Editing a minibinder against the thiamine biosynthesis protein ThiS

The target is ThiS from Betaproteobacteria, or possibly one domain of it: MKIRINNREQEISDQASLIEVVRLVRSTTADDPMLKAIRQRTGDDHISYLVNGKVVAPQEYETTPVKEGDEVRWIHPAFGG

The starting binder is: QSRWEKFLDNLYNQVKDLVPENVDAIFERIGEAYLVYFGLSPEEEKKFYDYVEYLKKKHKEAKAQ

Nothing here was measured in a lab: every structure and every effect on binding is a computed prediction.

The first mutant is Q14A+I26N, and predicted affinity falls sharply, with no reliable bound structure. In the starting design, binder Gln14 rests against target Phe79, while Ile26, on the binder's second helix, fills a hydrophobic patch formed by target Leu50, Val55 and Ile75. A polar asparagine is a plausible misfit there, although shortening Gln14 could also contribute.

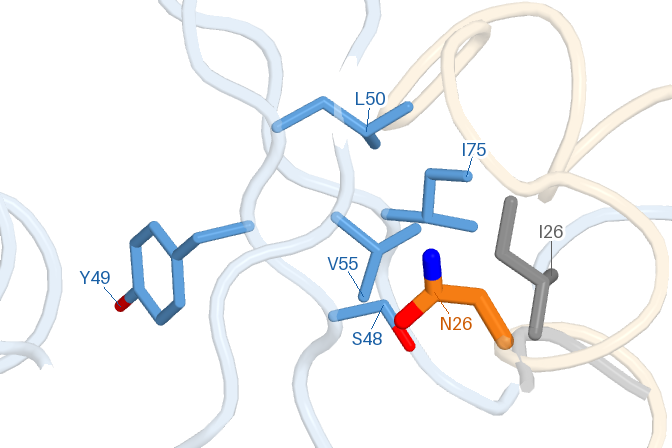
I26N laid onto the earlier pose near target Leu50, Val55 and Ile75, with the old side chain gray, the new one orange and target residues blue. Each close-up shows one of several predicted models, with close polar atoms joined by dashes; a bond that most other predictions lack is treated as absent in the text.

N22A+A33G, also made from the starting design, is predicted to bind more tightly. Binder Ala22 gives up the asparagine's hydrogen bonds to the backbone of target Gly53 and Val55 and only grazes that surface. Further along the second helix, Ala33 was nestled against target Ile38, His46 and Pro77; Gly33 instead makes a backbone hydrogen bond to His46, and binder Arg29 gains one too. Smaller side chains may let the helix settle closer, though neither edit is tested alone. This mutant becomes the current lead, and both edits carry forward.

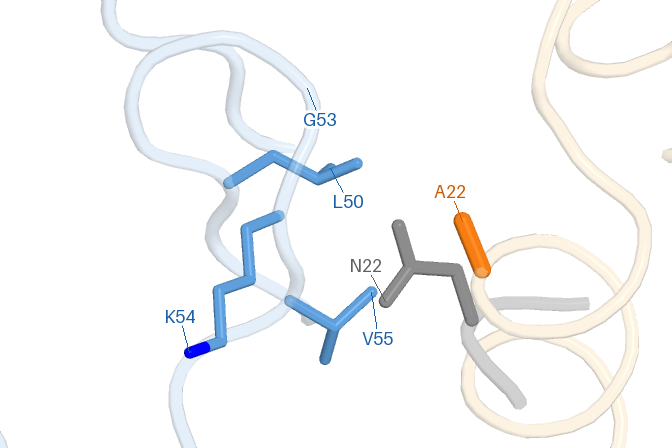
N22A beside target Leu50, Gly53 and Val55.

With L11M+D17E+R29E, the predicted effect is strongly negative, and the model cannot place the binder with confidence. In the current lead, Arg29 forms salt bridges with target Asp44 and Asp45 and hydrogen-bonds to His46 and Ile47. Glutamate would put a negative charge beside those two acids, making it the main suspect. The other edits alter Leu11's light contact with target Ile75 and lengthen Asp17, which pairs with target Arg73.

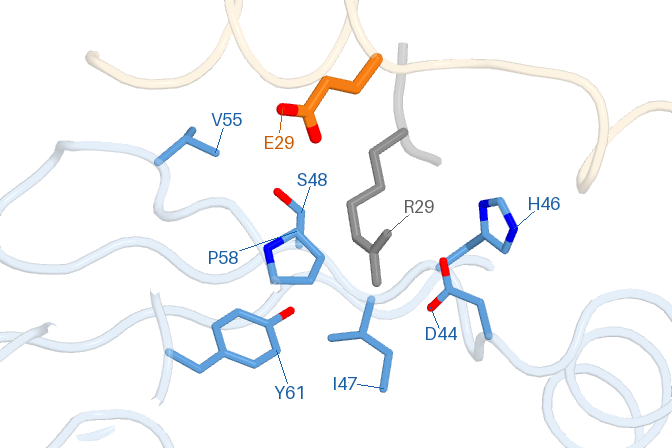
R29E laid onto the earlier pose near target Asp44, His46 and Ile47.

Predicted affinity falls for F7W+E32H. Phe7, on the binder's first helix, only brushed the target's C-terminal tail, whereas Trp7 lies against target Met34. Binder His32 makes fuller contact with target His46 than the glutamate did, and binder Leu18 firms up against target Leu50. These added contacts do not explain the loss.

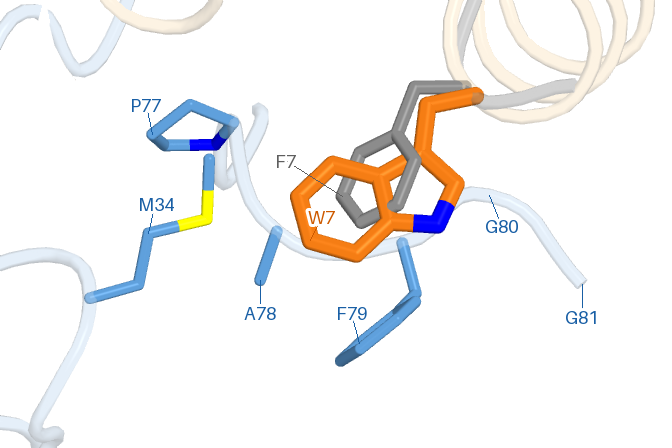
F7W with target Met34 and the tail from Pro77 to Gly81.

N10S+Q14L+A22V is predicted to bind much more weakly, and no dependable complex emerges. In the current lead, binder Asn10 hydrogen-bonds to the backbone of target Gly80, and Gln14 contacts target Phe79 and makes a backbone hydrogen bond with Arg73. The edits shorten one polar group facing the tail, remove the other, and put a branched side chain at binder position 22. Their effects cannot be separated.

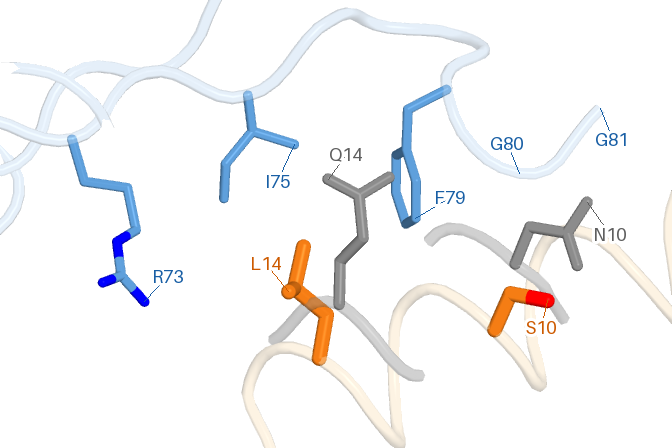
Q14L and N10S near target Arg73, Phe79 and Gly80.

For N10S+R29K+G33S, predicted affinity drops steeply, leaving the binding mode uncertain. Lysine keeps the charge of binder Arg29 but lacks its broad guanidinium group, which can donate several hydrogen bonds around target Asp44 and Asp45. Serine adds a side chain where binder Gly33 approaches target His46. Either could disturb the fit at this loop, and the shortening of Asn10 is again mixed in.

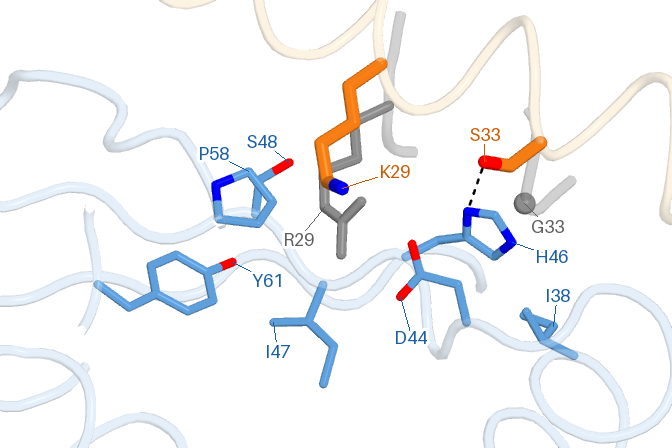
R29K and G33S near target Ile38, Asp44 and His46.

L11F+I30V has a negative predicted effect. Binder Phe11 reaches target Ile75 and Phe79, where leucine only skimmed Ile75. Meanwhile, Val30 keeps the isoleucine's contact with target Pro77 but loses Ser48 and Ile75. The cost could come from thinner packing at position 30 or from accommodating a ring at position 11.

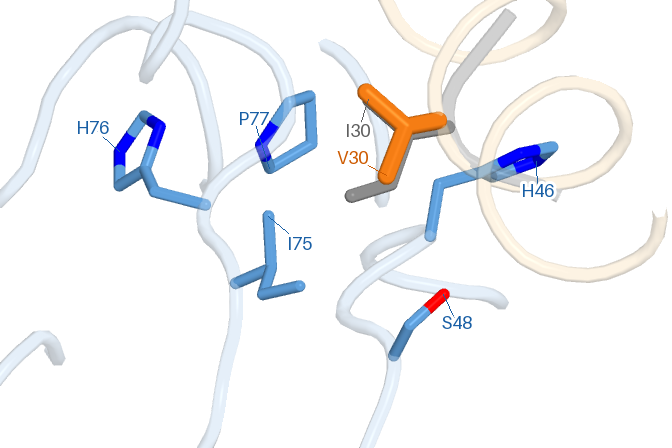
I30V facing target Ser48, Ile75 and Pro77.

A22I+E32D+Y37K brings a large fall in predicted affinity and no trustworthy docking. Binder Tyr37 had covered Met34, Ala37 and Ile38 on a target helix, a nonpolar surface likely to suit a ring better than a charged lysine. Ile22 also adds bulk near target Val55. Glu32 had only a glancing contact with target His46, so its replacement is a less obvious suspect.

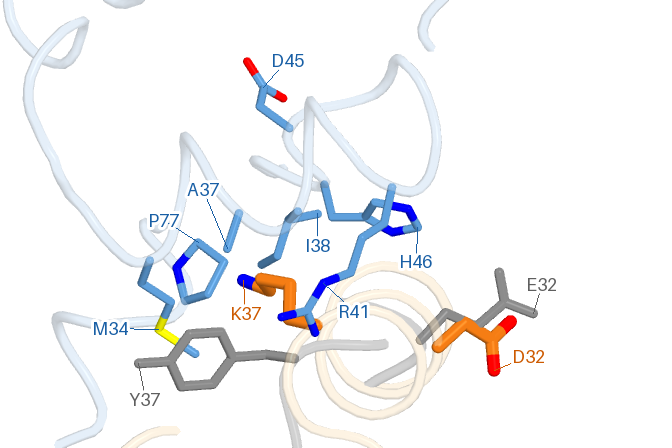
Y37K and E32D laid onto the earlier pose near target Met34, Ala37, Ile38 and His46.

K6N+N10L leaves predicted affinity essentially unchanged, so the current lead stays. Binder Lys6 had brushed target Gly80 and Asn10 had hydrogen-bonded to it, but neither replacement keeps a consistent contact. That bond appears dispensable, which suggests that the other edits mattered more in the two mutants containing N10S.

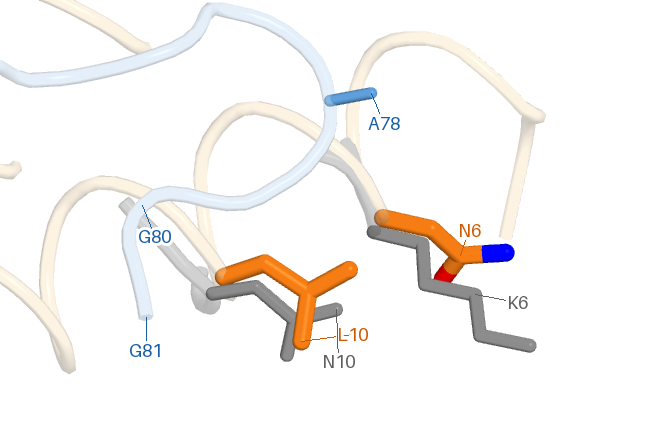
N10L and K6N near target Ala78, Gly80 and Gly81.

L18M+R29H+Y37F is predicted to bind more weakly. Binder His29 preserves the hydrogen bonds to target His46 and Ile47 but loses both salt bridges, a likely cost of a shorter, mostly neutral side chain. Phe37 retains the tyrosine's contacts, so the hydroxyl seems unnecessary for making them. Met18 sits more snugly against target Leu50 and Arg73, while binder Gln14 loses touch with target Phe79.

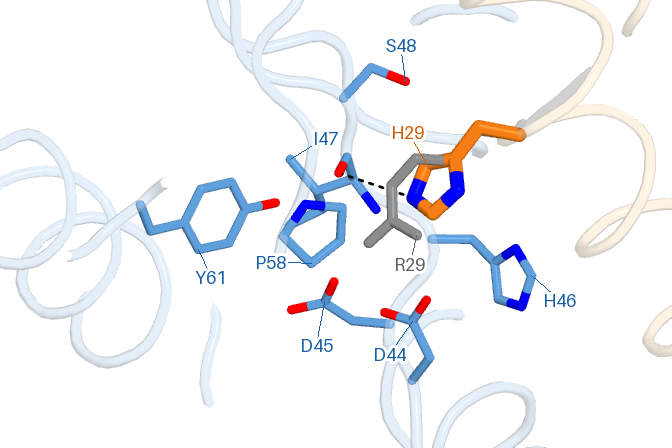
R29H beside target Asp44, Asp45, His46 and Ile47.

The predicted effect of N10R+G33R is heavily negative, and the binder finds no convincing position. Arg10 replaces the asparagine that bonded to target Gly80, but that site has already tolerated leucine. Crowding at binder position 33 seems more likely, since a long arginine must fit where glycine lay close against target His46.

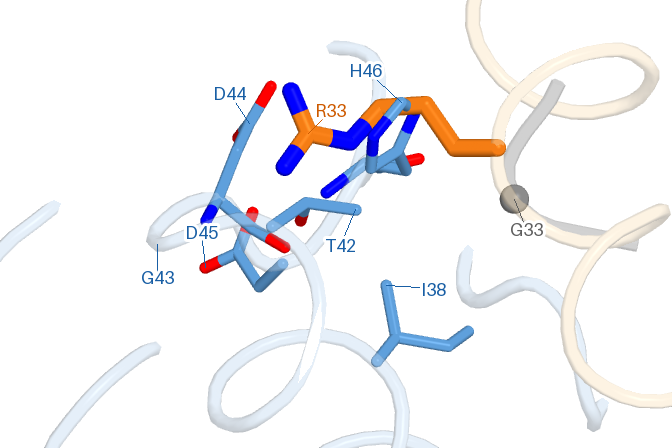
G33R laid onto the earlier pose near target Ile38, Asp44 and His46.

With R29H+Y37K, predicted affinity falls a long way and the complex is left undefined. These edits remove the arginine that pairs with target Asp44 and Asp45, and the ring that covers target Met34, Ala37 and Ile38. His29 still allowed a bound structure when accompanied by Met18 and Phe37, which points toward Lys37 as an additional liability.

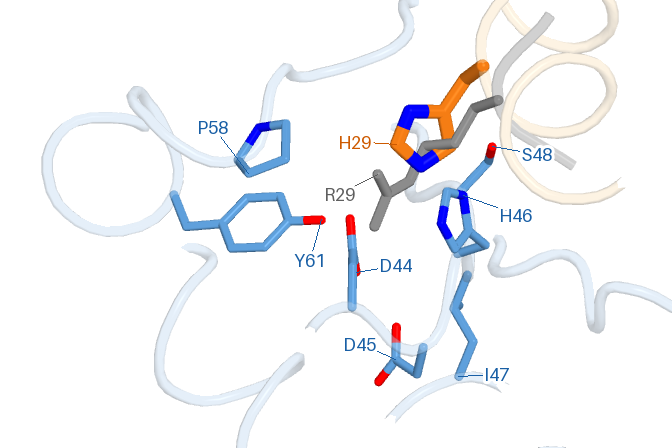
R29H near target Asp44, Asp45 and His46.

K6P+V15A+Y34R is predicted to bind far more weakly, without a credible bound arrangement. Each edit has a possible cost. Proline can disrupt the binder's first helix, alanine trims the Val15 side chain that contacted target Ile75, and arginine brings charge to where binder Tyr34 lightly met the nonpolar target residues Met34 and Pro77.

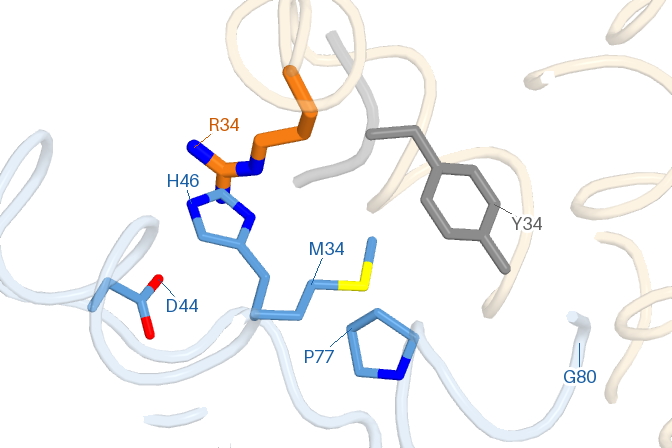
Y34R laid onto the earlier pose near target Met34 and Pro77.

F7W+A22R also lowers predicted affinity greatly, and its placement is unreliable. Trp7, which enlarges a side chain beside the target's tail, was compatible with a bound structure earlier. Suspicion therefore leans toward Arg22, which is long and charged where alanine just reached target Leu50, Gly53 and Val55.

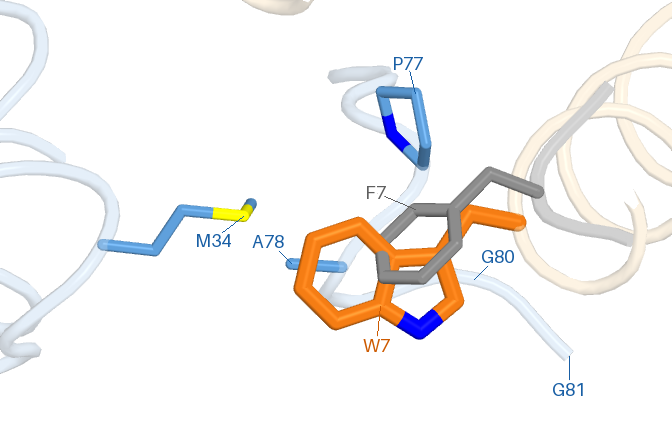
F7W near target Met34, Pro77 and Ala78.

For F7L+Q14N+Y34L, predicted affinity rises substantially. Binder Leu7 settles against target Ala78 and Leu34 against target Pro77, where the aromatic rings had made only light contact. Asn14 keeps the backbone hydrogen bond with target Arg73, adds one to the backbone of Phe79, and contacts Gly80, as binder Leu11 now does too. Three smaller side chains seem to seat the target's tail better, though no single edit can take the credit. All three carry forward in the new current lead.

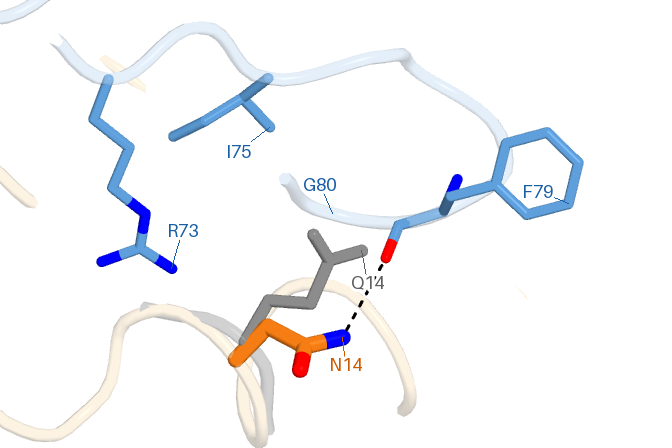
Q14N beside target Arg73, Phe79 and Gly80.

Against this new lead, R29H+L34F has a large negative predicted effect. Binder His29 again keeps its hydrogen bonds while losing the salt bridges to target Asp44 and Asp45. Phe34 still contacts target Pro77, but binder Leu11 loses Gly80. The missing charge pairs are a likely cause, and the returning ring may also unsettle the tail.

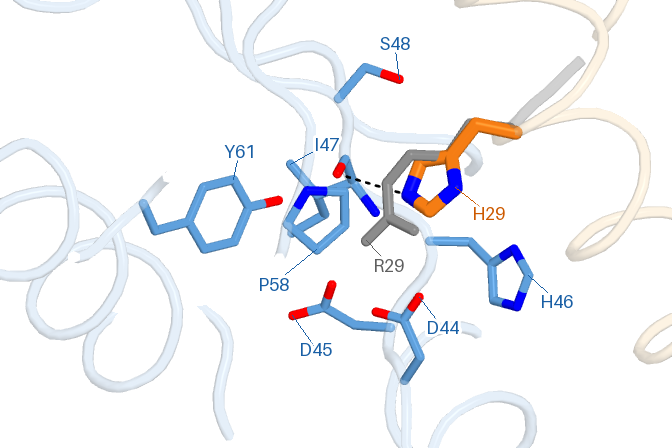
R29H facing target Asp44, Asp45 and His46.

K6R+I30A is predicted to bind about as tightly as the current lead and is not kept. Binder position 6 makes no lasting contact with either side chain. Ala30 retains target Pro77 but loses Ser48 and Ile75, and the first helix rearranges its contacts: Val15 picks up target Ile75, Leu7 gains Gly81, and Asn14 trades its bond to Phe79 for packing, while Asn14 and Leu11 both leave Gly80. This may compensate, and it cautions against blaming Val30 for the earlier L11F+I30V result.

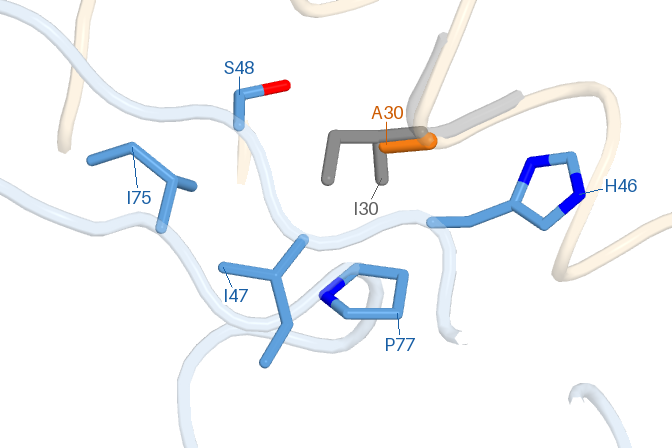
I30A near target Ser48, Ile75 and Pro77.

Predicted affinity falls markedly with N10Y+I30W. Binder Trp30 touches a much wider area than isoleucine did, reaching target Met34, Leu35 and Ile38 and hydrogen-bonding to the backbone of His46 and Ile75. However, Tyr10 loses the asparagine's bond to target Phe79, binder Leu7 and Leu11 leave the tail, and binder Ile26 loses target Val55. The large ring may gain its own contacts by displacing the rest of the interface, although Tyr10 could share the blame.

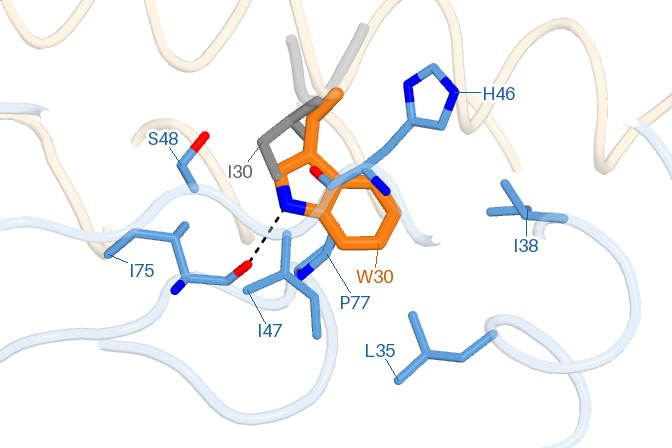
I30W among target Ile38, His46, Ile75 and Pro77.

The best design overall carries F7L+Q14N+N22A+A33G+Y34L. It has a confidently modelled interface and is predicted to bind much more tightly than the starting binder.

Its sequence is: QSRWEKLLDNLYNNVKDLVPEAVDAIFERIGEGLLVYFGLSPEEEKKFYDYVEYLKKKHKEAKAQ

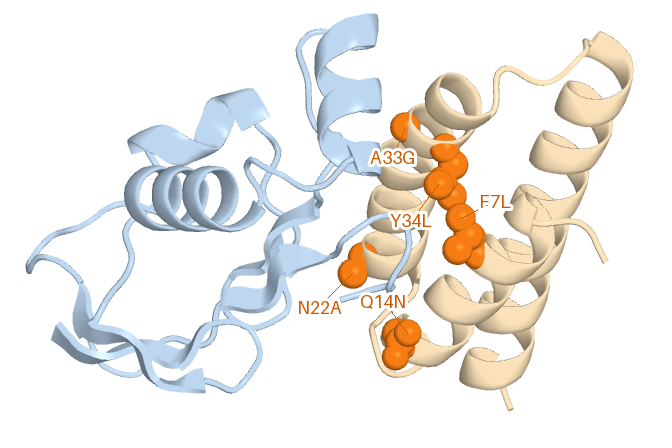
The final complex, with the target pale blue, the binder pale orange and side chains that differ from the start as orange spheres.

For this target, the predictions favor a binder whose second helix carries most of the interface. That means arginine at position 29 for the target's Asp44 to Ser48 stretch, a hydrophobic residue such as Ile26 over target Leu50, Val55 and Ile75, and an aromatic ring at position 37 against target Met34, Ala37 and Ile38, with binder Val36 beside target Arg41 and Thr42. They also favor small residues at binder positions 22 and 33, and the compact combination of Leu7, Asn14 and Leu34 along the target's tail. Binder positions 6, 10 and 30 tolerate some substitutions.

The predictions disfavor replacing binder Arg29, putting charge against the target's nonpolar patches, and adding bulk at binder positions 7, 22, 30 or 33. Since every mutant combined edits, these preferences are inferences, but extra contacts from a larger side chain repeatedly fail to bring tighter predicted binding.